Design review: a nanobody against the VapC ribonuclease of an unclassified Microbacterium

The target is ribonuclease VapC, the toxin half of a bacterial toxin-antitoxin pair; the sequence here may be one domain of it. The binder is a nanobody, numbered sequentially along the chain rather than by an antibody scheme.

Target sequence: MILVDSSMWIDYFRAAPSPRRSRMEALIIGGGEVVLTEPVVMELLSGVRGSKELALVESVAERVPVVAIDPSQDFRAAAELARASRSNGHPIRSMVDCLIAAVAIRNGIPLLHDDRDYGYLAEVSPLRFA

Starting nanobody: QVQLVESGGGLVQAGGSLRLSCAASGIDFDFYAMAWYRQDPGKQRALVARIFISGDTEYDDSVKGRFTISRDNAKNTVHLQMNSLKPEDTAVYYCNAKHVMTLEQYWGQGTQVTVSS

Computed backbone of the complex, before any changes:
């Protein structure tokens, strides 16, 4: 199981050729177990550039399994991650990234991403990468 | 209406070559990964080769170095160049199209390849 963050999905939808896009295509087409979580779905839907892209995102959100947020744990864990990273010298720019990381950590799922902030979160947590 | 129409199958002697073609219609071809599968008598369909929308390819180990998949997005076609054919390559070959976002897929009717010794 791999949790794929919004930047990887966006690159995939809009694709200039890249090793990251080829990896995404091989993972998705080859039957890899990719998952979403609600904050990723929110970011994808909010970032669409028209009705064609909206339809693609809606189809992906319907097909790809969603690892649900746990409201009793994940918001607090995201806040703790943000504080820990700030204390480690790296303030995180997006609380949504902290929330995605919290879901990945709670479920023991590696994250596939293209954002250096997740690297900083991994310095202060058991976050793993795909 | 989506259609995948294979051609280029037939009878060939061992060591020979064939070129399979698949013409796709009714899909936005640029959003589909294209593949060739084959089905031996009494067995399930197995992947032979895939070409991704990126242009990257993958092959079953038994055909690496002998078969080459290619695509022509202007003509909505995918091809399988089959060289150094062996009797074990005898099968029905199927064209497959798989949408890279939705995973919706379509199949052709199949084309028979028979390799005699």
């Amino acid at each position: 199981m791999i949790l794929v963050d919004s930047s990887m999905w966006i690159d995939y939808f809009r694709a200039a050729p890249s090793p990251r896009r080829s990896r995404m295509e091989a993972l998705i087409i080859g039957g890899g177990e990719v998952v979403l979580t609600e904050p990723v779905v929110m970011e994808l839907l909010s970032g669409v550039r028209g009705s064609k892209e909206l339809a693609l995102v809606e189809s992906v959100a319907e097909r790809v399994p969603v690892v649900a947020i746990d409201p009793s744990q994940d918001f607090r864990a995201a806040a703790e991650l943000a504080r820990a990273s700030r204390s480690n010298g790296h303030p995180i720019r997006s609380m949504v990234d902290c929330l995605i990381a919290a879901v990945a950590i709670r479920n023991g799922i590696p994250l596939l991403h293209d954002d250096r902030d997740y690297g900083y979160l991994a310095e202060v947590s058991p976050l793993r990468f795909a | 209406q989506v259609q995948l129409v294979e051609s280029g199958g037939g009878l060939v002697q061992a060591g020979g070559s064939l070129r399979l073609s698949c013409a796709a219609s009714g899909i936005d071809f640029d959003f589909y990964a294209m593949a060739w599968y084959r089905q031996d008598p009494g067995k399930q369909r197995a992947l032979v080769a895939r070409i991704f929308i990126s242009g990257d390819t993958e092959y079953d180990d038994s055909v690496k170095g002998r078969f080459t998949i290619s695509r022509d997005n202007a003509k909505n076609t995918v091809h399988l160049q089959m060289n150094s054919l062996k009797p074990e390559d005898t099968a029905v070959y199927y064209c497959n199209a798989k949408h890279v976002m939705t995973l919706e897929q379509y199949w052709g009717q199949g084309t028979q390849v028979t390799v005699s010794s």

The structures, and every statement about better or worse binding, come from a structure prediction model's scoring of the interface; nothing here is measured.

The nanobody sits on a target surface built largely from helices. Its second loop lies along one edge: Phe52 rests against the target's Glu25, Ala26 and Ile29, while the backbones of Ile53 and Ser54 hydrogen-bond to Glu25. Arg50 and Ala33 touch the target's Ile29, and Asp28 forms a salt bridge with its Lys52. The third loop covers the rest. Lys98 leans on Ile29; Val100 contacts Tyr12, Glu25 and Ile29 and gives Tyr12 a backbone hydrogen bond; Met101 fills a space beside Tyr12, Phe13 and Leu56; Thr102 meets Ser59 and Arg63; and Leu103 lies against Ile28, Ile29 and Arg63. Glu104 has no steady contact with the target.

The first mutant carries tryptophan in place of Ile53 and tyrosine in place of Met101, and the pair is predicted to be damaging. In the template, Ile53 holds Glu25 and Met101 sits among Tyr12, Phe13 and Leu56. The model cannot place the mutant reliably, so its new contacts cannot be read. Two bulkier aromatic side chains may simply fit poorly where smaller ones sat. The template is unchanged.

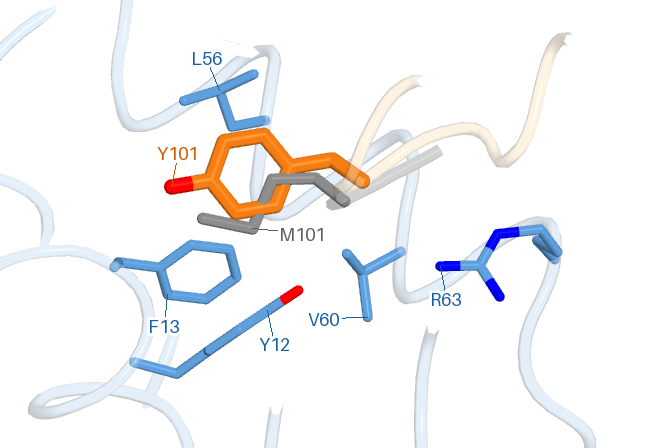
Tyrosine in place of Met101, with the target's Tyr12, Phe13, Leu56, Val60 and Arg63; the old side chain is gray, the new one orange and the target's residues blue. Throughout, dashed lines are the polar contacts of just the one model drawn; some don't hold up in repeat predictions, and the text doesn't count them.

With alanine in place of Phe52 and threonine in place of Val100, the modelled interface deteriorates greatly. Phe52 covers Glu25, Ala26 and Ile29, and Val100 touches Tyr12, Glu25 and Ile29; no trustworthy placement replaces these contacts. Both mutations reduce nonpolar surface, which probably matters beside Ile29, though the pair does not show which costs more. The template stands.

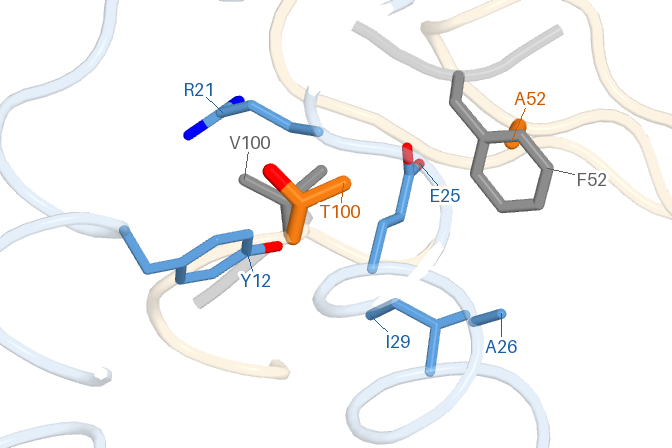
Alanine in place of Phe52 and threonine in place of Val100, near the target's Tyr12, Arg21, Glu25, Ala26 and Ile29.

Alanine in place of Phe52 returns in another mutant, now with tryptophan in place of Met101, and this too is expected to hurt badly. The template's Phe52 and Met101 contacts are as before, and the mutant's position is again uncertain. Losing the phenylalanine ring is a likely contributor, but the tryptophan cannot be cleared or blamed separately. Neither mutation is kept.

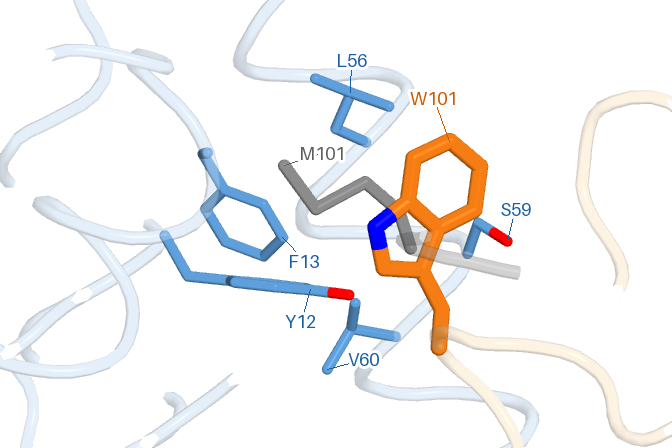
Tryptophan in place of Met101, with the target's Tyr12, Phe13, Leu56, Ser59 and Val60.

Serine in place of Ala33 and threonine in place of Phe52 make a mutant whose computed binding goes down sharply. Ala33 touches the target's Ile29, and Phe52 spans Glu25, Ala26 and Ile29. The model offers no dependable view of the replacements. Both are more polar than what they replace, a plausible handicap against Ile29. The template remains as it started.

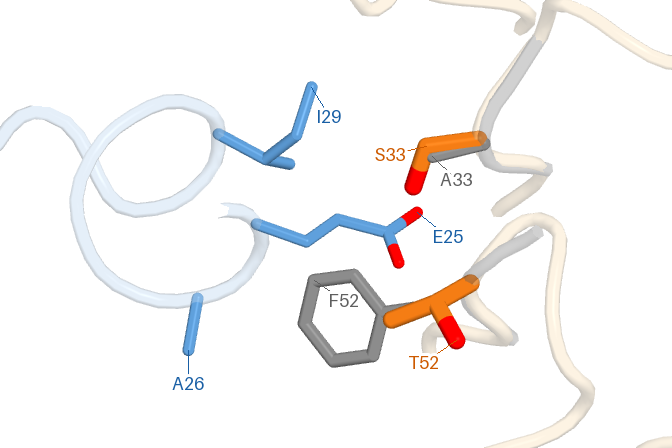
Serine in place of Ala33 and threonine in place of Phe52, the mutant laid onto the template's pose, with the target's Glu25, Ala26 and Ile29.

Leucine in place of Glu104, made alone, is predicted to be highly beneficial. The glutamate has no steady contact with the target, whereas the leucine rests against the target's Arg63. Arg50 loses its packing against Ile29 in the same model. The gain may come from exchanging an unpaired charge for a nonpolar side chain that can cover part of Arg63. Leu104 is carried into the template.

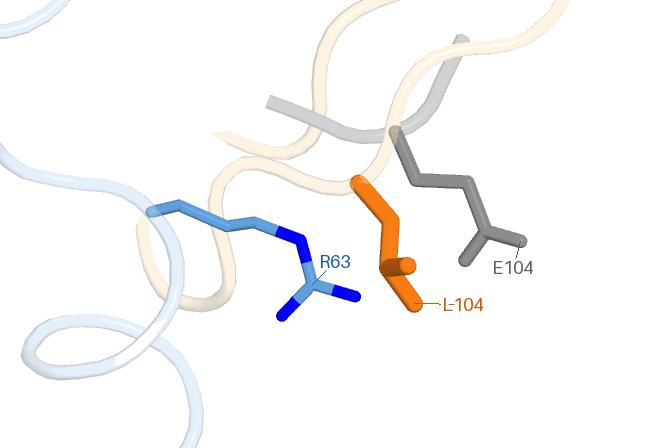
Leucine in place of Glu104, beside the target's Arg63.

Leucine in place of Met101 is predicted to be strongly deleterious in this template. Met101 now lies mainly against the target's Phe13, and the mutant has no reliably modelled pose to compare. Both side chains are nonpolar and similar in size, so the contacts do not explain so large a drop. Methionine stays.

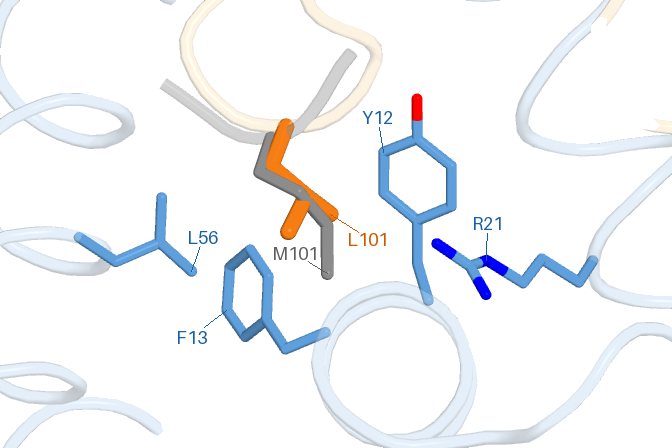
Leucine in place of Met101, with the target's Tyr12, Phe13, Arg21 and Leu56.

Glutamate in place of Arg50 is expected to hurt a great deal. The arginine makes only light contact with the target's Ile29 and Gly30, and the glutamate's position is not predicted with confidence. The mutation reverses the charge, which may be unwelcome in a region that includes the target's Glu25, but the light contacts alone do not account for the size of the effect. Arg50 is retained.

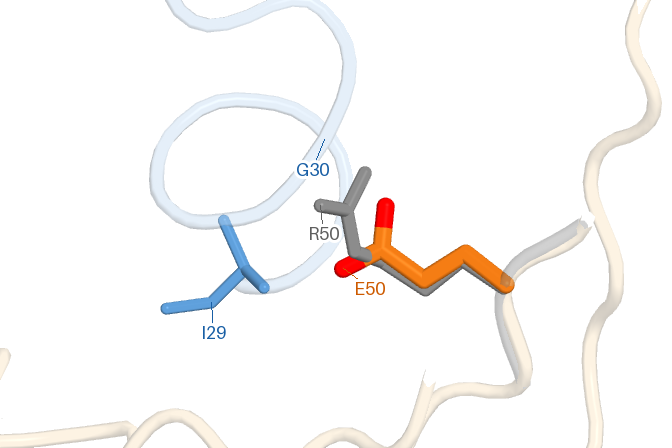
Glutamate in place of Arg50, the mutant laid onto the template's pose, with the target's Ile29 and Gly30.

When arginine takes the place of Lys98, the modelled interface deteriorates, though less severely. Both side chains lie against the target's Ile29 and both are positively charged. What changes is elsewhere: Ser54 loses its backbone hydrogen bond to Glu25. Arginine's greater bulk may disturb the fit, but this is tentative. The template keeps Lys98.

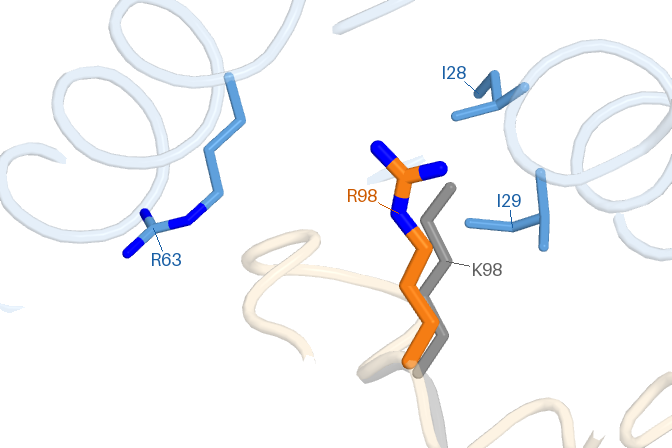
Arginine in place of Lys98, with the target's Ile28, Ile29 and Arg63.

Serine in place of Thr102, together with isoleucine in place of Leu104, is predicted to be advantageous. Position 102 keeps its backbone hydrogen bond to the target's Ser59 with either residue. Leu104 rests on Arg63, while Ile104 makes only slight contact with Ser59 and Arg63. The listed contacts therefore do not explain the improvement, nor do they say which mutation brings it. Both enter the template.

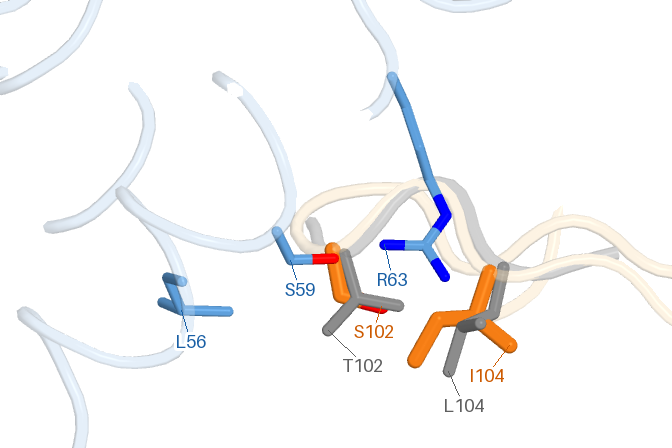
Serine in place of Thr102 and isoleucine in place of Leu104, with the target's Leu56, Ser59 and Arg63.

A mutant with glutamate in place of Ser54 and lysine in place of Glu58 is predicted to be severely damaging. Ser54 gives up its backbone hydrogen bond to the target's Glu25, and Glu54 turns up against Pro17 instead; Ile53 also loses its packing on Glu25. Glu58 had grazed Gly30 and Gly31, but Lys58 has no lasting contact. A new negative charge near Glu25 is a likely problem, though the mutations are not separated. Both are dropped.

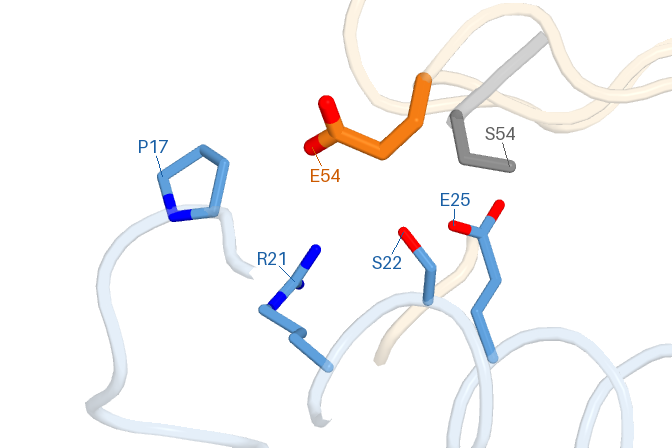
Glutamate in place of Ser54, with the target's Pro17, Arg21, Ser22 and Glu25.

Lysine in place of Glu58 and leucine in place of Met101, tried together, are predicted to be neutral. Lys58 uses its side chain to hydrogen-bond to the backbone of the target's Gly30, where Glu58 had only brushed Gly30 and Gly31. Leu101 covers Tyr12, Phe13 and Leu56, much as Met101 covers Phe13 and Leu56. Similar nonpolar coverage may explain the even result, but the pair could hide opposing effects. The template does not change.

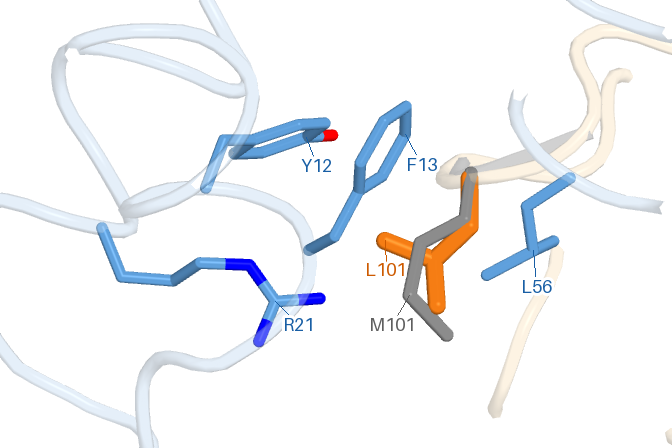
Leucine in place of Met101, with the target's Tyr12, Phe13, Arg21 and Leu56.

With threonine in place of Ile53 and leucine in place of Ile104, the modelled interface improves. Thr53 keeps the backbone hydrogen bond and the packing of Ile53 on the target's Glu25, and adds a side-chain hydrogen bond to it. Leu104 again rests on Arg63, though Ser54 loses its backbone hydrogen bond to Glu25. A small polar side chain suits a charged neighbor, so Thr53 plausibly helps, but Leu104 may share the credit. Both join the template.

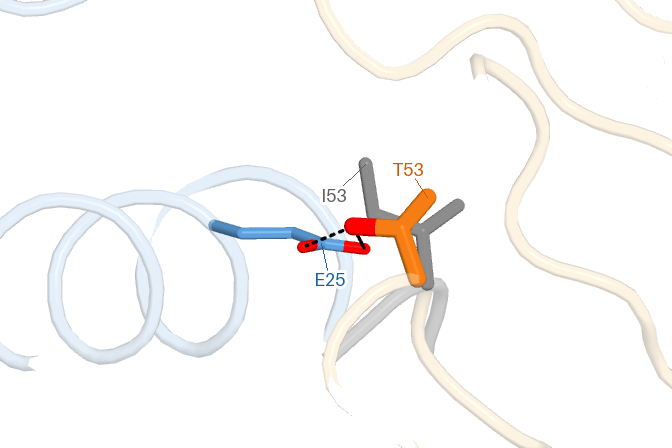
Threonine in place of Ile53, with the target's Glu25.

Tryptophan in place of Phe52 and isoleucine in place of Leu103 are expected to hurt badly as a pair. Phe52 covers Glu25, Ala26, Ile29 and Gly30 of the target, and Leu103 lies against Ile28, Val60 and Arg63. The mutant is not placed convincingly. Tryptophan is larger than phenylalanine and may not fit the same space, but the isoleucine could also contribute. The template holds.

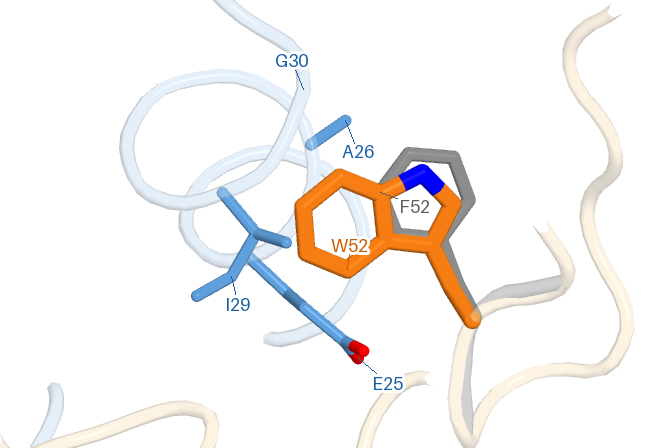
Tryptophan in place of Phe52, the mutant laid onto the template's pose, with the target's Glu25, Ala26, Ile29 and Gly30.

Proline in place of Thr53 and asparagine in place of Ser54 send computed binding down steeply. Thr53 holds the target's Glu25 through both backbone and side chain, while Ser54 only skims Ser22 and Glu25. The mutant's arrangement is unclear. Proline lacks threonine's hydroxyl and cannot repeat its side-chain hydrogen bond, which probably contributes; the role of Asn54 is unresolved. Neither is adopted.

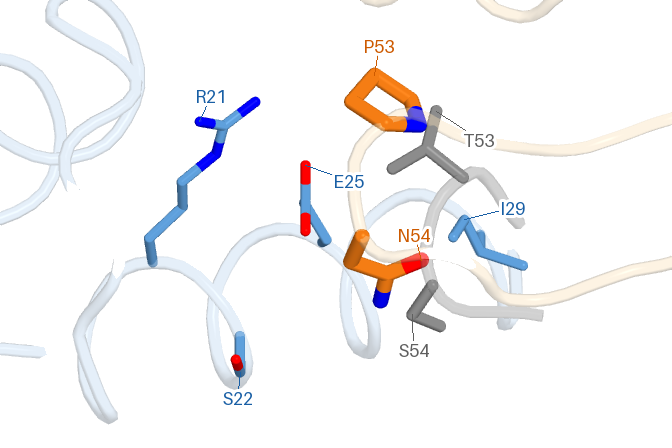
Proline in place of Thr53 and asparagine in place of Ser54, with the target's Arg21, Ser22, Glu25 and Ile29.

Aspartate in place of Thr53, on its own, is predicted to be highly deleterious. The threonine's hydrogen bonds and packing at Glu25 disappear, and the nanobody settles in a different pose where Asp53 forms a salt bridge with the target's Arg63. Repulsion between two negative charges could explain why the original placement is abandoned. Thr53 stays in the template.

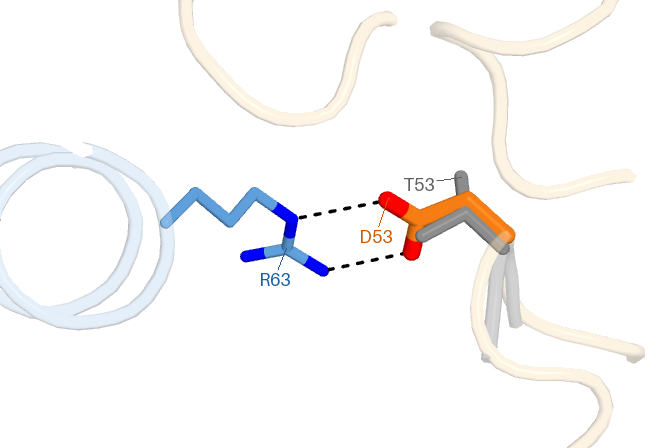
Aspartate in place of Thr53, the old binder laid onto the new pose, with the target's Arg63.

Methionine in place of Val100 is predicted to be beneficial. Position 100 keeps its backbone hydrogen bond to the target's Tyr12. Its side chain trades contact with Glu25 and Ile29 for contact with Tyr12, Arg21 and Glu25, and the neighboring Met101 gains packing on Tyr12. The longer nonpolar side chain can probably reach more of this surface. Met100 becomes part of the template.

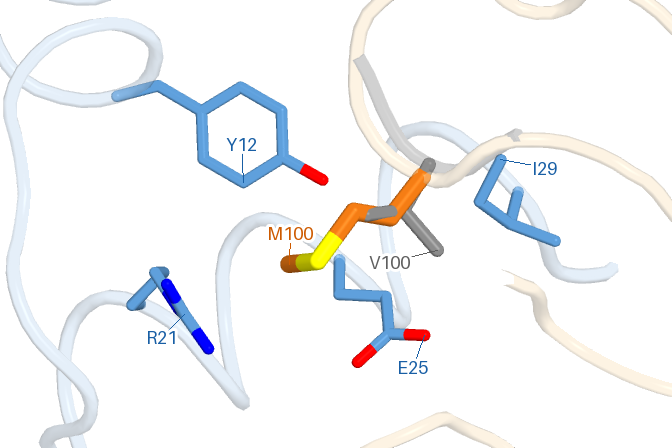
Methionine in place of Val100, with the target's Tyr12, Arg21, Glu25 and Ile29.

Aspartate in place of Thr53, now joined by serine in place of Leu104, is again predicted to be severely damaging. Asp53 sits near the target's Glu25 with the same charge and without threonine's hydrogen bonds. Ser104 only grazes Ser59 and Arg63, where Leu104 had packed on Arg63. Phe52 loses contact with Ala26 and Gly30, and Met100 with Tyr12, while Leu103 gains Val60. Charge repulsion is the likeliest single reason, but the smaller, polar Ser104 may add to the loss. The template is left as it was.

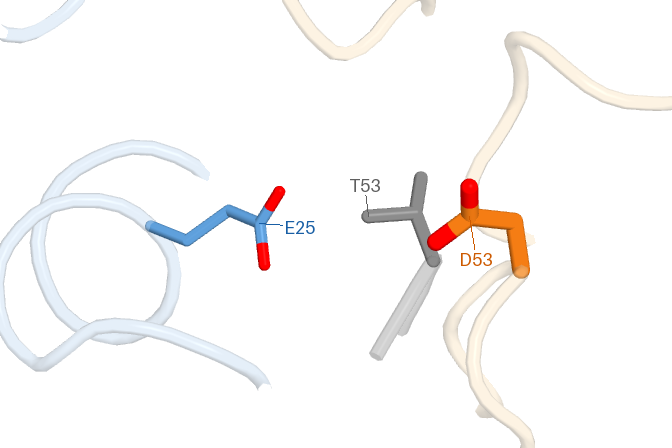
Aspartate in place of Thr53, facing the target's Glu25.

The overall best is therefore the template with Met100, which also carries Thr53, Ser102 and Leu104. It is predicted to be far better than the starting nanobody, with a confidently modelled interface.

Final nanobody: QVQLVESGGGLVQAGGSLRLSCAASGIDFDFYAMAWYRQDPGKQRALVARIFTSGDTEYDDSVKGRFTISRDNAKNTVHLQMNSLKPEDTAVYYCNAKHMMSLLQYWGQGTQVTVSS

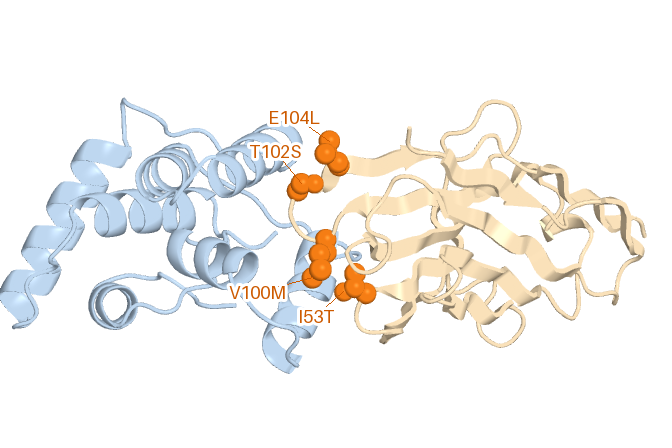
The whole final complex, with the target pale blue, the binder pale orange and the side chains that differ from the start shown as orange spheres.

For this target, the predictions favor a nanobody whose second loop grips Glu25 and whose third loop lays nonpolar side chains across Tyr12, Phe13, Ile28 and Arg63. Position 53 wants a small, polar, uncharged side chain such as threonine; aspartate fares badly alone and in company, and negative charge facing Glu25 is best avoided. Position 52 favors phenylalanine: alanine, threonine and tryptophan all appear in poor mutants, though always with a second mutation. Position 100 favors methionine over valine, near Tyr12, Arg21 and Glu25.

At position 104, a nonpolar side chain over Arg63 is clearly preferred to glutamate, while the choice between leucine and isoleucine is unsettled. Methionine is the safer choice at 101, since leucine is poor in one template and neutral, alongside Lys58, in another. Leucine at 103 is worth keeping, though isoleucine was tried only with Trp52. Serine is acceptable at 102, where the backbone bonds to Ser59. Arg50 and Lys98 are best left alone: reversing the charge at 50 is predicted to be very costly, and even arginine at 98 is expected to hurt.